Side-chain swaps in a nanobody against a bacterial nucleotidyltransferase

An aspartate stands out on a helix of the target, a bacterial nucleotidyltransferase, where it hydrogen bonds to the backbone of two consecutive nanobody residues.

Target sequence: MSSRSWKFRIEDIIEALDRIFHYVKDLNYDGWMKDQKTIDAVIRNLEIIGEAAANVPREIQNLYVDIPWYQMKGMRNILIHEYFGVDNDVLWNTIQKDLPVLKEKLQAVEL

Starting nanobody sequence: EVQLVESGGGLVQPGGSLRLSCAASGFSFSNYSMGWFRQAPGQEREFVAWILPNGGSTYYSDSAKGRFTISRDNAKNTVYLQMNSLKPEDTGVYFCAKGGLLGLDPGSIDSWGQGTQVTVSS

Predicted structure:
């Protein structure tokens, strides 16, 4: 049906990743932990990633099994529903370790 | 210093069960995702199971679904893998892994344990 609309969702994820990388590019861990404004902006973009992933049709998700669809959706659910939020250490580790790998996997998708 | 110490591996017949444990220290355990990867000889480490900090969100490889259950005890800083209906294809070294919210593949893992051998043979 609308096979092009799911490609826009992938582009939305990549754009959110690039915004996160831009926001933190000049920060080290200590700078990150003190920068609540940047932390809030990163959290918002992590939520966008999960929302966009949830809007990719299941048949497409089944076609690209190497992309972590459930994990992206789970991340958003934790960030929205956790009373005290996720520890900023975990967010930093996610930014430094998970997100570059995620971008690489998404870039392998031919849009 | 982050330490992840696996235990519970061993030799088991096909159809048998094992429960792996990973005792964690040196970080705020309840705030991190944890999981298991495995490696057969001559192969890369492959994803098995992942559990988010809340303990309710879990993910499994296709080969693990329905047979393996990951769980965590945040009070004991321990993550578990219950392995049922074991097959010879499950043979390998099982590594505990610590990471962020996603747990994508070996390149995204923050810290690894030393591994515990699981051997399934008749």
């Amino acid at each position: 049906m609308s096979s092009r609309s799911w490609k826009f969702r992938i582009e939305d994820i990549i754009e959110a990743l690039d915004r996160i990388f831009h926001y933190v590019k000049d920060l080290n861990y200590d700078g990150w932990m003190k920068d609540q404004k940047t932390i809030d902006a990163v959290i918002r973009n992590l939520e966008i990633i999960g929302e966009a992933a949830a809007n990719v049709p299941r048949e497409i998700q089944n076609l690209y099994v190497d992309i972590p669809w459930y994990q992206m959706k789970g991340m958003r659910n934790i960030l929205i529903h956790e009373y005290f939020g996720v520890d900023n250490d975990v967010l930093w580790n996610t930014i430094q370790k998970d997100l570059p790998v995620l971008k690489e996997k998404l870039q392998a998708v031919e849009l | 210093e982050v330490q992840l110490v696996e235990s519970g591996g061993g030799l088991v017949q096909p159809g048998g069960s094992l429960r792996l444990s990973c005792a964690a220290s040196g970080f705020s355990f309840s705030n991190y995702s944890m999981g298991w990867f495995r490696q057969a000889p001559g192969q890369e480490r492959e994803f098995v199971a992942w559990i988010l900090p809340n303990g309710g969100s879990t993910y499994y490889s296709d080969s693990a679904k329905g047979r393996f259950t990951i769980s965590r005890d945040n009070a004991k800083n321990t993550v578990y893998l219950q392995m049922n209906s074991l097959k010879p294809e499950d043979t390998g070294v099982y590594f505990c892994a610590k990471g962020g919210l996603l747990g994508l593949d070996p390149g995204s893992i923050d810290s690894w344990g030393q591994g515990t051998q699981v051997t399934v043979s008749s």

All structures and outcomes here come from computational modelling, and none has been measured in a laboratory.

That aspartate is target Asp98, and its partners are binder Leu101 and Leu102 in CDR3, the third of the nanobody's binding loops. Both leucines also rest against target Met75, while CDR1 and CDR2 supply further contacts. Every swap is in the binder, and each candidate is built from and compared with the template, meaning the best design so far.

Problem: What does p.Gly103Ser, in CDR3, do to the starting design?

Solution: It is expected to enhance affinity, and the candidate becomes the template. Glycine only grazes target Asp98, whereas serine hydrogen bonds to it, plausibly because a short hydroxyl side chain suits that carboxylate. Other contacts also move: binder Tyr32 gains a hydrogen bond to target Asp89, and binder Leu104 trades target Val101 and Leu102 for Gln71.

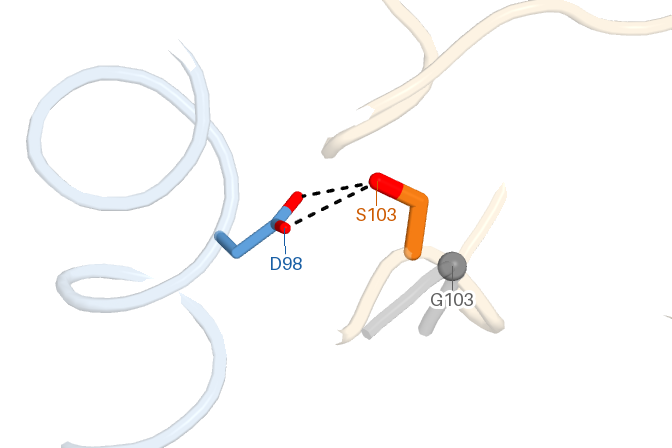
The p.Gly103Ser swap, with the old residue in gray, the new in orange and target Asp98 in blue. Throughout, dashed lines are the polar contacts of just the one model drawn; the discussion ignores those that don't recur across predictions.

Problem: How does p.Asp105Val + p.Asp110Asn, removing two CDR3 charges, fare?

Solution: The predicted effect is negative, so the template stays. Valine gives up the aspartate's salt bridge to target Lys105 and its packing against target Val101, while binder Asn110 still hydrogen bonds to target Asn93. The missing charge pair is a likely cause, though the swaps are not tested separately.

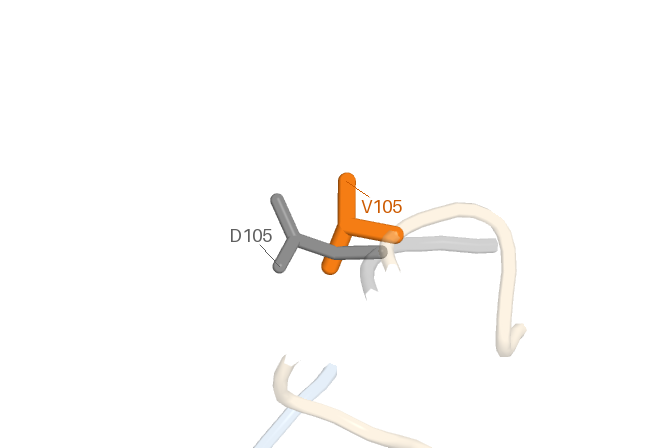
The p.Asp105Val swap, with the old binder laid onto the new pose.

Problem: What follows from p.Gly107Arg in CDR3?

Solution: This candidate is expected to be a stronger binder and is carried forward. Glycine has no lasting contact, but arginine lies against target Val101 and forms a salt bridge with target Glu104. Its long stem and positive tip appear to suit this pairing of nonpolar and acidic neighbours.

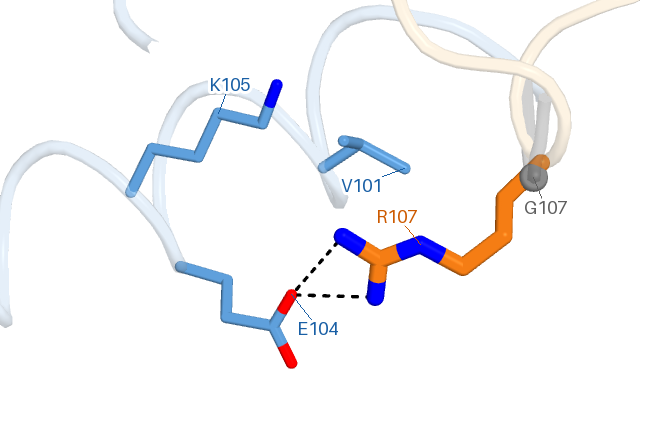
The p.Gly107Arg swap with target Val101, Glu104 and Lys105.

Problem: How does p.Ser103Gln, a longer polar side chain in CDR3, compare?

Solution: It is expected to reduce affinity, and serine is retained. Glutamine keeps a hydrogen bond to target Asp98 and adds packing there, so the contacts do not explain the result. Holding a more flexible side chain still may carry a cost.

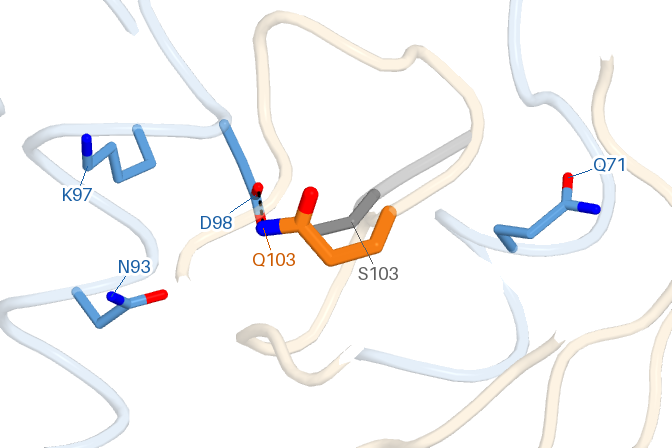
The p.Ser103Gln swap with target Gln71, Asn93, Lys97 and Asp98.

Problem: What is the effect of p.Asn54Val + p.Arg107Gln, in CDR2 and CDR3?

Solution: The predicted effect is roughly neutral, and the template stands. Valine only brushes target Ile78, where asparagine packs, and glutamine lacks arginine's salt bridge to target Glu104. These thinner contacts do not explain the tie. Both swaps may be tolerated, or one may offset the other.

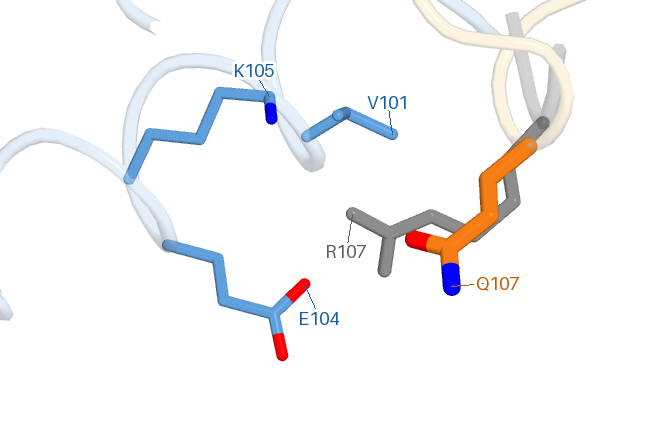
The p.Arg107Gln swap with target Val101, Glu104 and Lys105.

Problem: What happens with p.Trp50Arg + p.Gly99Glu, which puts charges in CDR2 and CDR3?

Solution: A much weaker binder is expected, and neither swap is kept. Tryptophan has no stable target contact, glycine only skims target Val90 and Asn93, and neither replacement engages the target. Yet the binder shifts, and its Gly100 loses a backbone hydrogen bond to target Asn93. One or both original residues may support the shape of the loops.

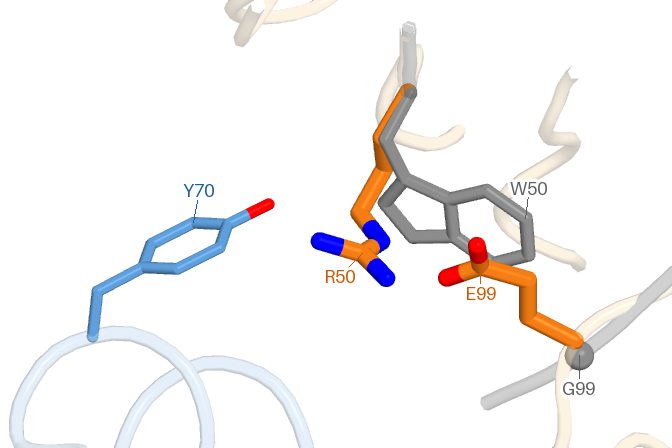
The p.Trp50Arg + p.Gly99Glu swaps with target Tyr70, the old binder laid onto the new pose.

Problem: What does reversing a CDR3 charge with p.Arg107Asp do?

Solution: It is expected to reduce affinity sharply, so arginine stays. Both the packing against target Val101 and the salt bridge to target Glu104 vanish. A short acid probably cannot reach the former and is repelled by the latter, a penalty that neutral glutamine would escape.

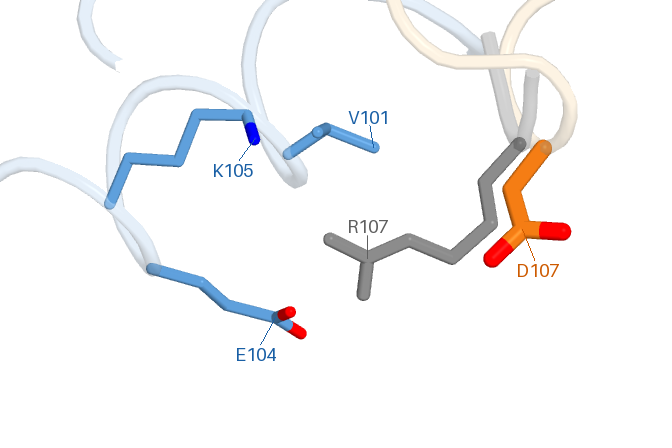
The p.Arg107Asp swap with target Val101, Glu104 and Lys105.

Problem: How does the design respond to p.Leu101His in CDR3?

Solution: The predicted effect is strongly negative, and the swap is dropped. Leucine rests against target Met75 while its backbone bonds to target Thr94 and Asp98. With histidine the binder cannot be placed reliably, so its contacts are unknown, but a polar ring may be a poor partner for methionine here.

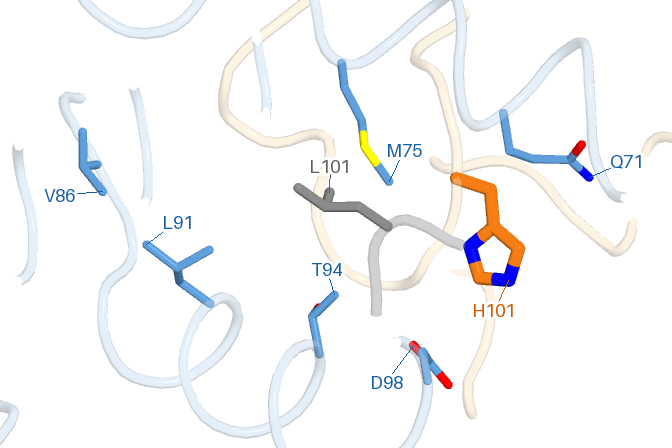
The p.Leu101His swap with target residues including Met75, Thr94 and Asp98.

Problem: Where does p.Asn54Gln + p.Leu104Arg, in CDR2 and CDR3, leave the design?

Solution: The predicted effect is positive, and both swaps enter the template. Binder position 54 leaves target Ile78 for a glancing contact with Gly85, and binder Pro53 now meets target Val90. Arginine keeps leucine's contact with target Pro68 but not with Gln71. Its charge might suit nearby target Asp66, but no salt bridge appears, and neither swap can be credited alone.

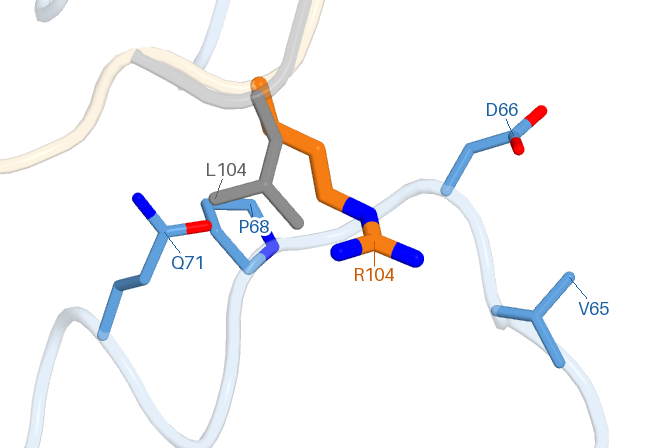
The p.Leu104Arg swap with target Val65, Asp66, Pro68 and Gln71.

Problem: What comes of p.Leu102Phe, an aromatic swap in CDR3?

Solution: The candidate is expected to be a far weaker binder and is set aside. Leucine nestles among target Gln71, Met72, Met75 and Asp98. Phenylalanine touches these plus target Pro68, Thr94 and Leu99, but binder Ser103 loses a backbone hydrogen bond to target Gln71. The longer contact list may reflect crowding in a tight pocket.

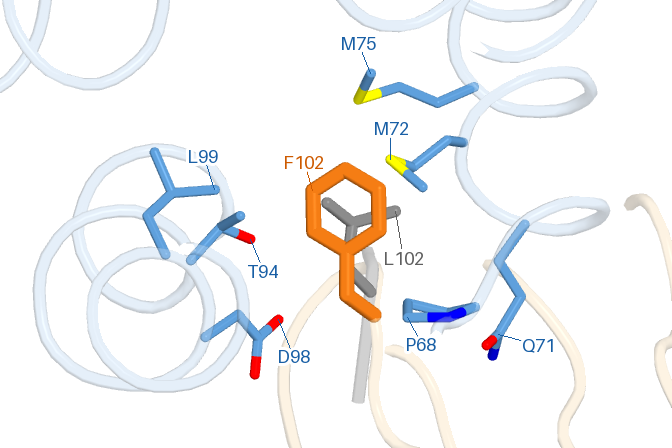
The p.Leu102Phe swap with target residues including Gln71, Met72, Met75 and Asp98.

Problem: How does p.Asp110Arg, late in CDR3, fare?

Solution: It is expected to reduce affinity greatly, and aspartate remains. Aspartate hydrogen bonds to target Asn93, whereas the arginine candidate has no dependable modelled arrangement. Extra bulk, or a positive charge near target Lys97, could be responsible.

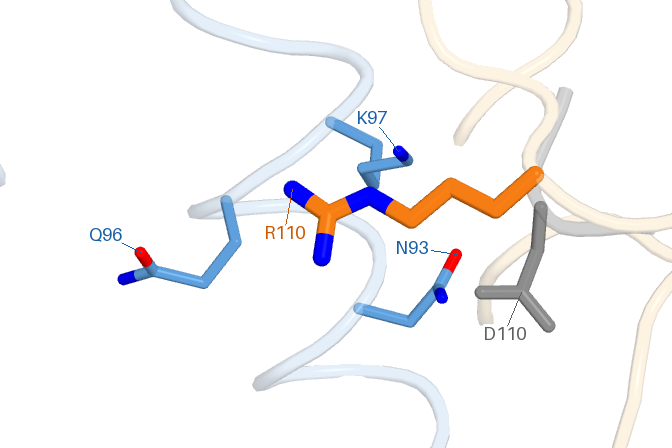
The p.Asp110Arg candidate laid onto the template's pose, with target Asn93, Gln96 and Lys97.

Problem: What results from p.Ser33Ala + p.Arg107Gly, in CDR1 and CDR3?

Solution: The predicted effect is large and negative, leaving the template unchanged. Alanine loses serine's faint contact with target Val90, and glycine forfeits arginine's hold on target Val101 and Glu104. This agrees with the earlier preference for arginine over glycine, although the alanine may contribute too.

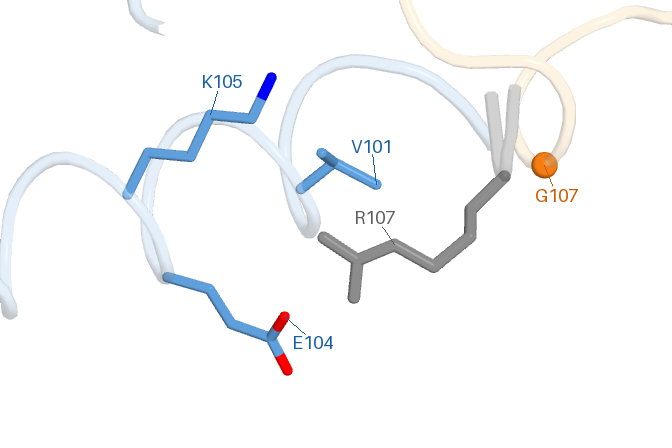
The p.Arg107Gly swap with target Val101, Glu104 and Lys105.

Problem: What does p.Gln54Glu, turning a CDR2 amide into an acid, do?

Solution: A far weaker binder is predicted, so glutamine is kept. A light touch on target Gly85 gives way to one on target Tyr70. Binder Pro53 parts from target Val90, and binder Ser103 loses its backbone hydrogen bond to target Asp98. The charge may unsettle the wider interface, since the local contacts explain little.

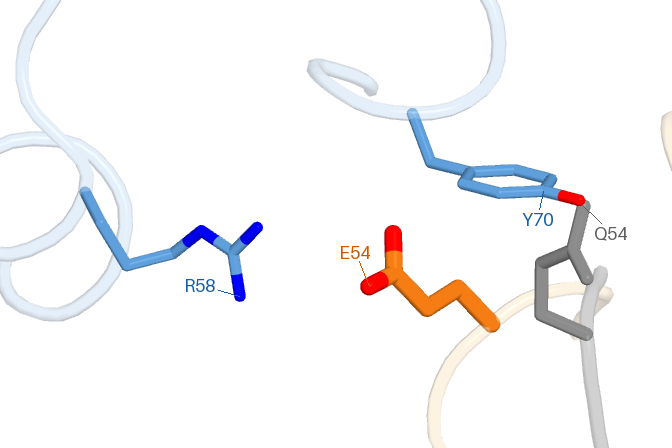
The p.Gln54Glu swap with target Arg58 and Tyr70, the old binder laid onto the new pose.

Problem: How does p.Tyr59Leu + p.Gly100Ile, in CDR2 and CDR3, compare?

Solution: The pair is expected to reduce affinity markedly and is not adopted. Leucine preserves tyrosine's contacts with target Tyr70 and Gln71. Isoleucine presses against target Asn93, Thr94, Lys97 and Asp98, but glycine's backbone hydrogen bond to Asn93 disappears. A side chain here may hold the loop off the helix, though neither swap is isolated.

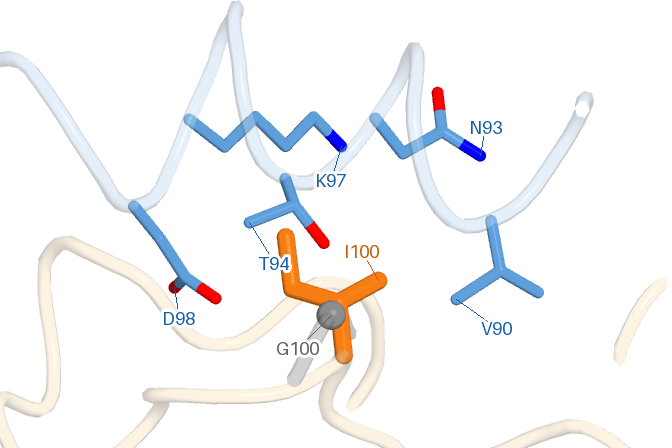
The p.Gly100Ile swap with target Val90, Asn93, Thr94, Lys97 and Asp98.

Problem: What is the effect of p.Ser108Asp in CDR3?

Solution: The predicted effect is strongly negative, and serine stays. Serine hydrogen bonds to the backbone of target Lys97 and sits against target Asp98, while aspartate keeps neither contact. A carboxylate cannot donate a hydrogen bond as a hydroxyl does, and the target's acid probably repels it.

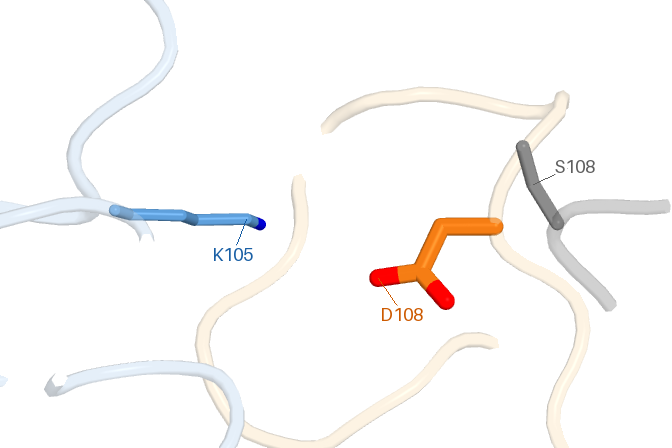
The p.Ser108Asp swap with target Lys105, the old binder laid onto the new pose.

Problem: What happens when p.Leu102Tyr puts a phenol ring in CDR3?

Solution: The candidate is expected to be a much weaker binder and is discarded. Leucine's fit against target Met72 and Met75 gives way to an uncertain placement of the whole binder. Tyrosine presumably shares phenylalanine's problem of bulk and adds a hydroxyl that needs a partner.

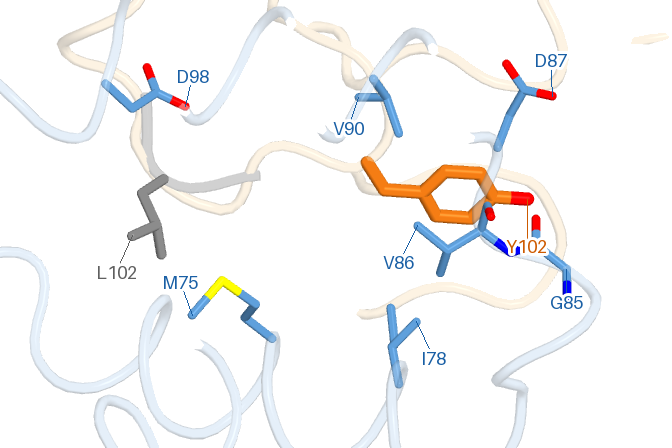
The p.Leu102Tyr candidate laid onto the template's pose, with target residues including Met75, Ile78 and Asp98.

Problem: How does p.Leu102Lys, a flexible, charged side chain at the same position, fare?

Solution: It is expected to reduce affinity severely, so leucine remains. No trustworthy complex emerges from which to read new contacts. Taking leucine's place between the target's methionines would probably bury a charge, a cost that nearby target Asp98 does not seem to offset.

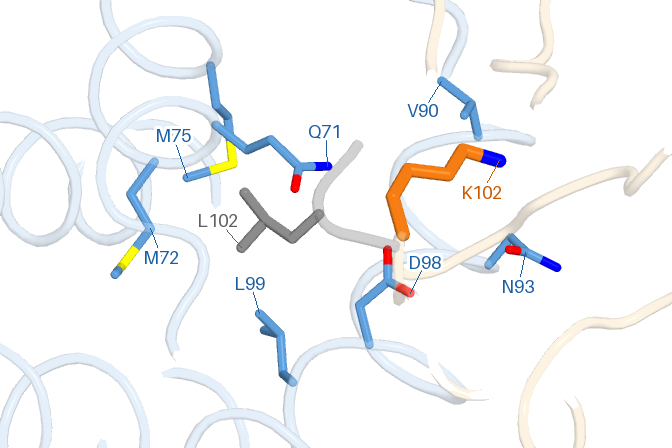
The p.Leu102Lys candidate laid onto the template's pose, with target residues including Met72, Met75 and Asp98.

Problem: What follows from p.Leu102Gly + p.Arg107Glu, both in CDR3?

Solution: The predicted effect is heavily negative, and neither swap is retained. The binder's position is unresolved, so any reason rests on the template's contacts. Glycine would vacate the pocket by target Met72 and Met75, and glutamate would face target Glu104 with a like charge. Either could suffice.

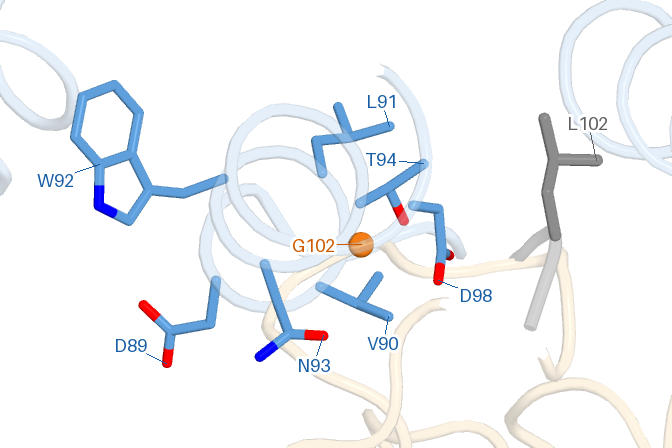
The p.Leu102Gly swap, its candidate laid onto the template's pose, with target residues including Val90, Thr94 and Asp98.

Problem: What does p.Leu102His, with its five-membered ring, do in CDR3?

Solution: A much weaker binder is expected, and the template holds. Modelling yields no convincing arrangement to replace leucine's contacts with target Gln71, Met72, Met75 and Asp98. Together with the other swaps here, this suggests a pocket suited to a medium-sized aliphatic side chain.

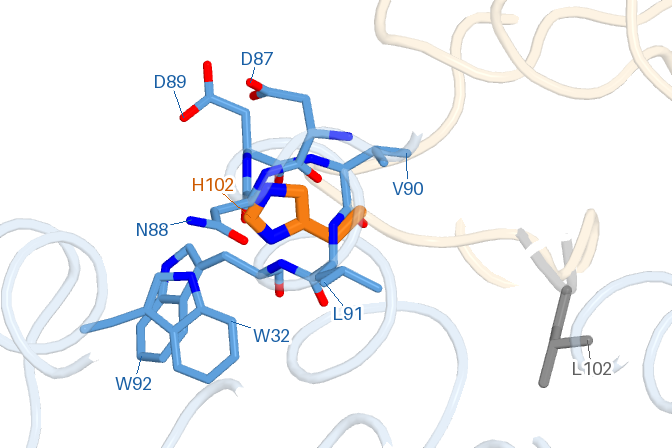
The p.Leu102His candidate laid onto the template's pose, with target residues including Asp87, Asp89 and Val90.

The best design overall carries p.Asn54Gln + p.Gly103Ser + p.Leu104Arg + p.Gly107Arg. It is expected to be a far stronger binder than the start, and its interface is modelled with confidence.

Final nanobody sequence: EVQLVESGGGLVQPGGSLRLSCAASGFSFSNYSMGWFRQAPGQEREFVAWILPQGGSTYYSDSAKGRFTISRDNAKNTVYLQMNSLKPEDTGVYFCAKGGLLSRDPRSIDSWGQGTQVTVSS

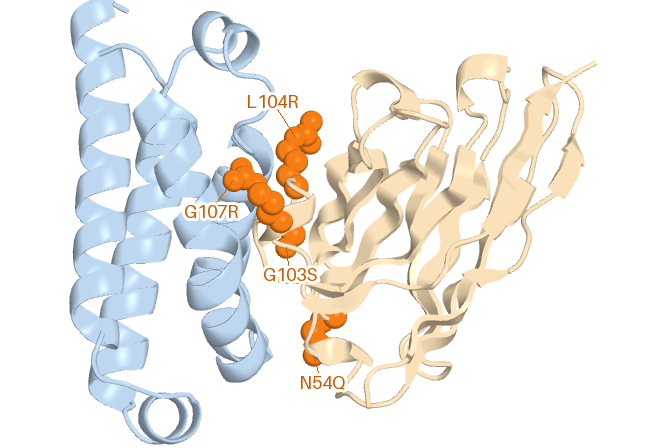
The whole final complex, with the target in pale blue, the binder in pale orange and the side chains that differ from the start as orange spheres.

The predictions favor a binder whose CDR3 fits closely around target Asp98. Binder Leu101 and Leu102 supply aliphatic packing against target Met75 and backbone hydrogen bonds to the aspartate, while small hydroxyl side chains suit binder positions 103 and 108. Farther along the helix, complementary charges are favored, with binder Arg107 facing target Glu104 and, on less direct evidence, binder Asp105 facing target Lys105. Binder Gly100 and Asp110 hydrogen bond to target Asn93, and binder Asn31, Tyr32, Leu52, Pro53 and Tyr59 provide the surrounding packing. Binder Gln54 and Arg104 are supported as a pair.

The predictions disfavor rings or a charge at binder position 102, histidine at 101, glutamine at 103, arginine at 110, and acids at 54, 107 or 108. Paired swaps also suggest caution in replacing binder Trp50, Gly99 or Gly100. On this target, the modelling favors side chains matched in size and charge that preserve the loop's backbone hydrogen bonds, even over larger ones that touch more residues.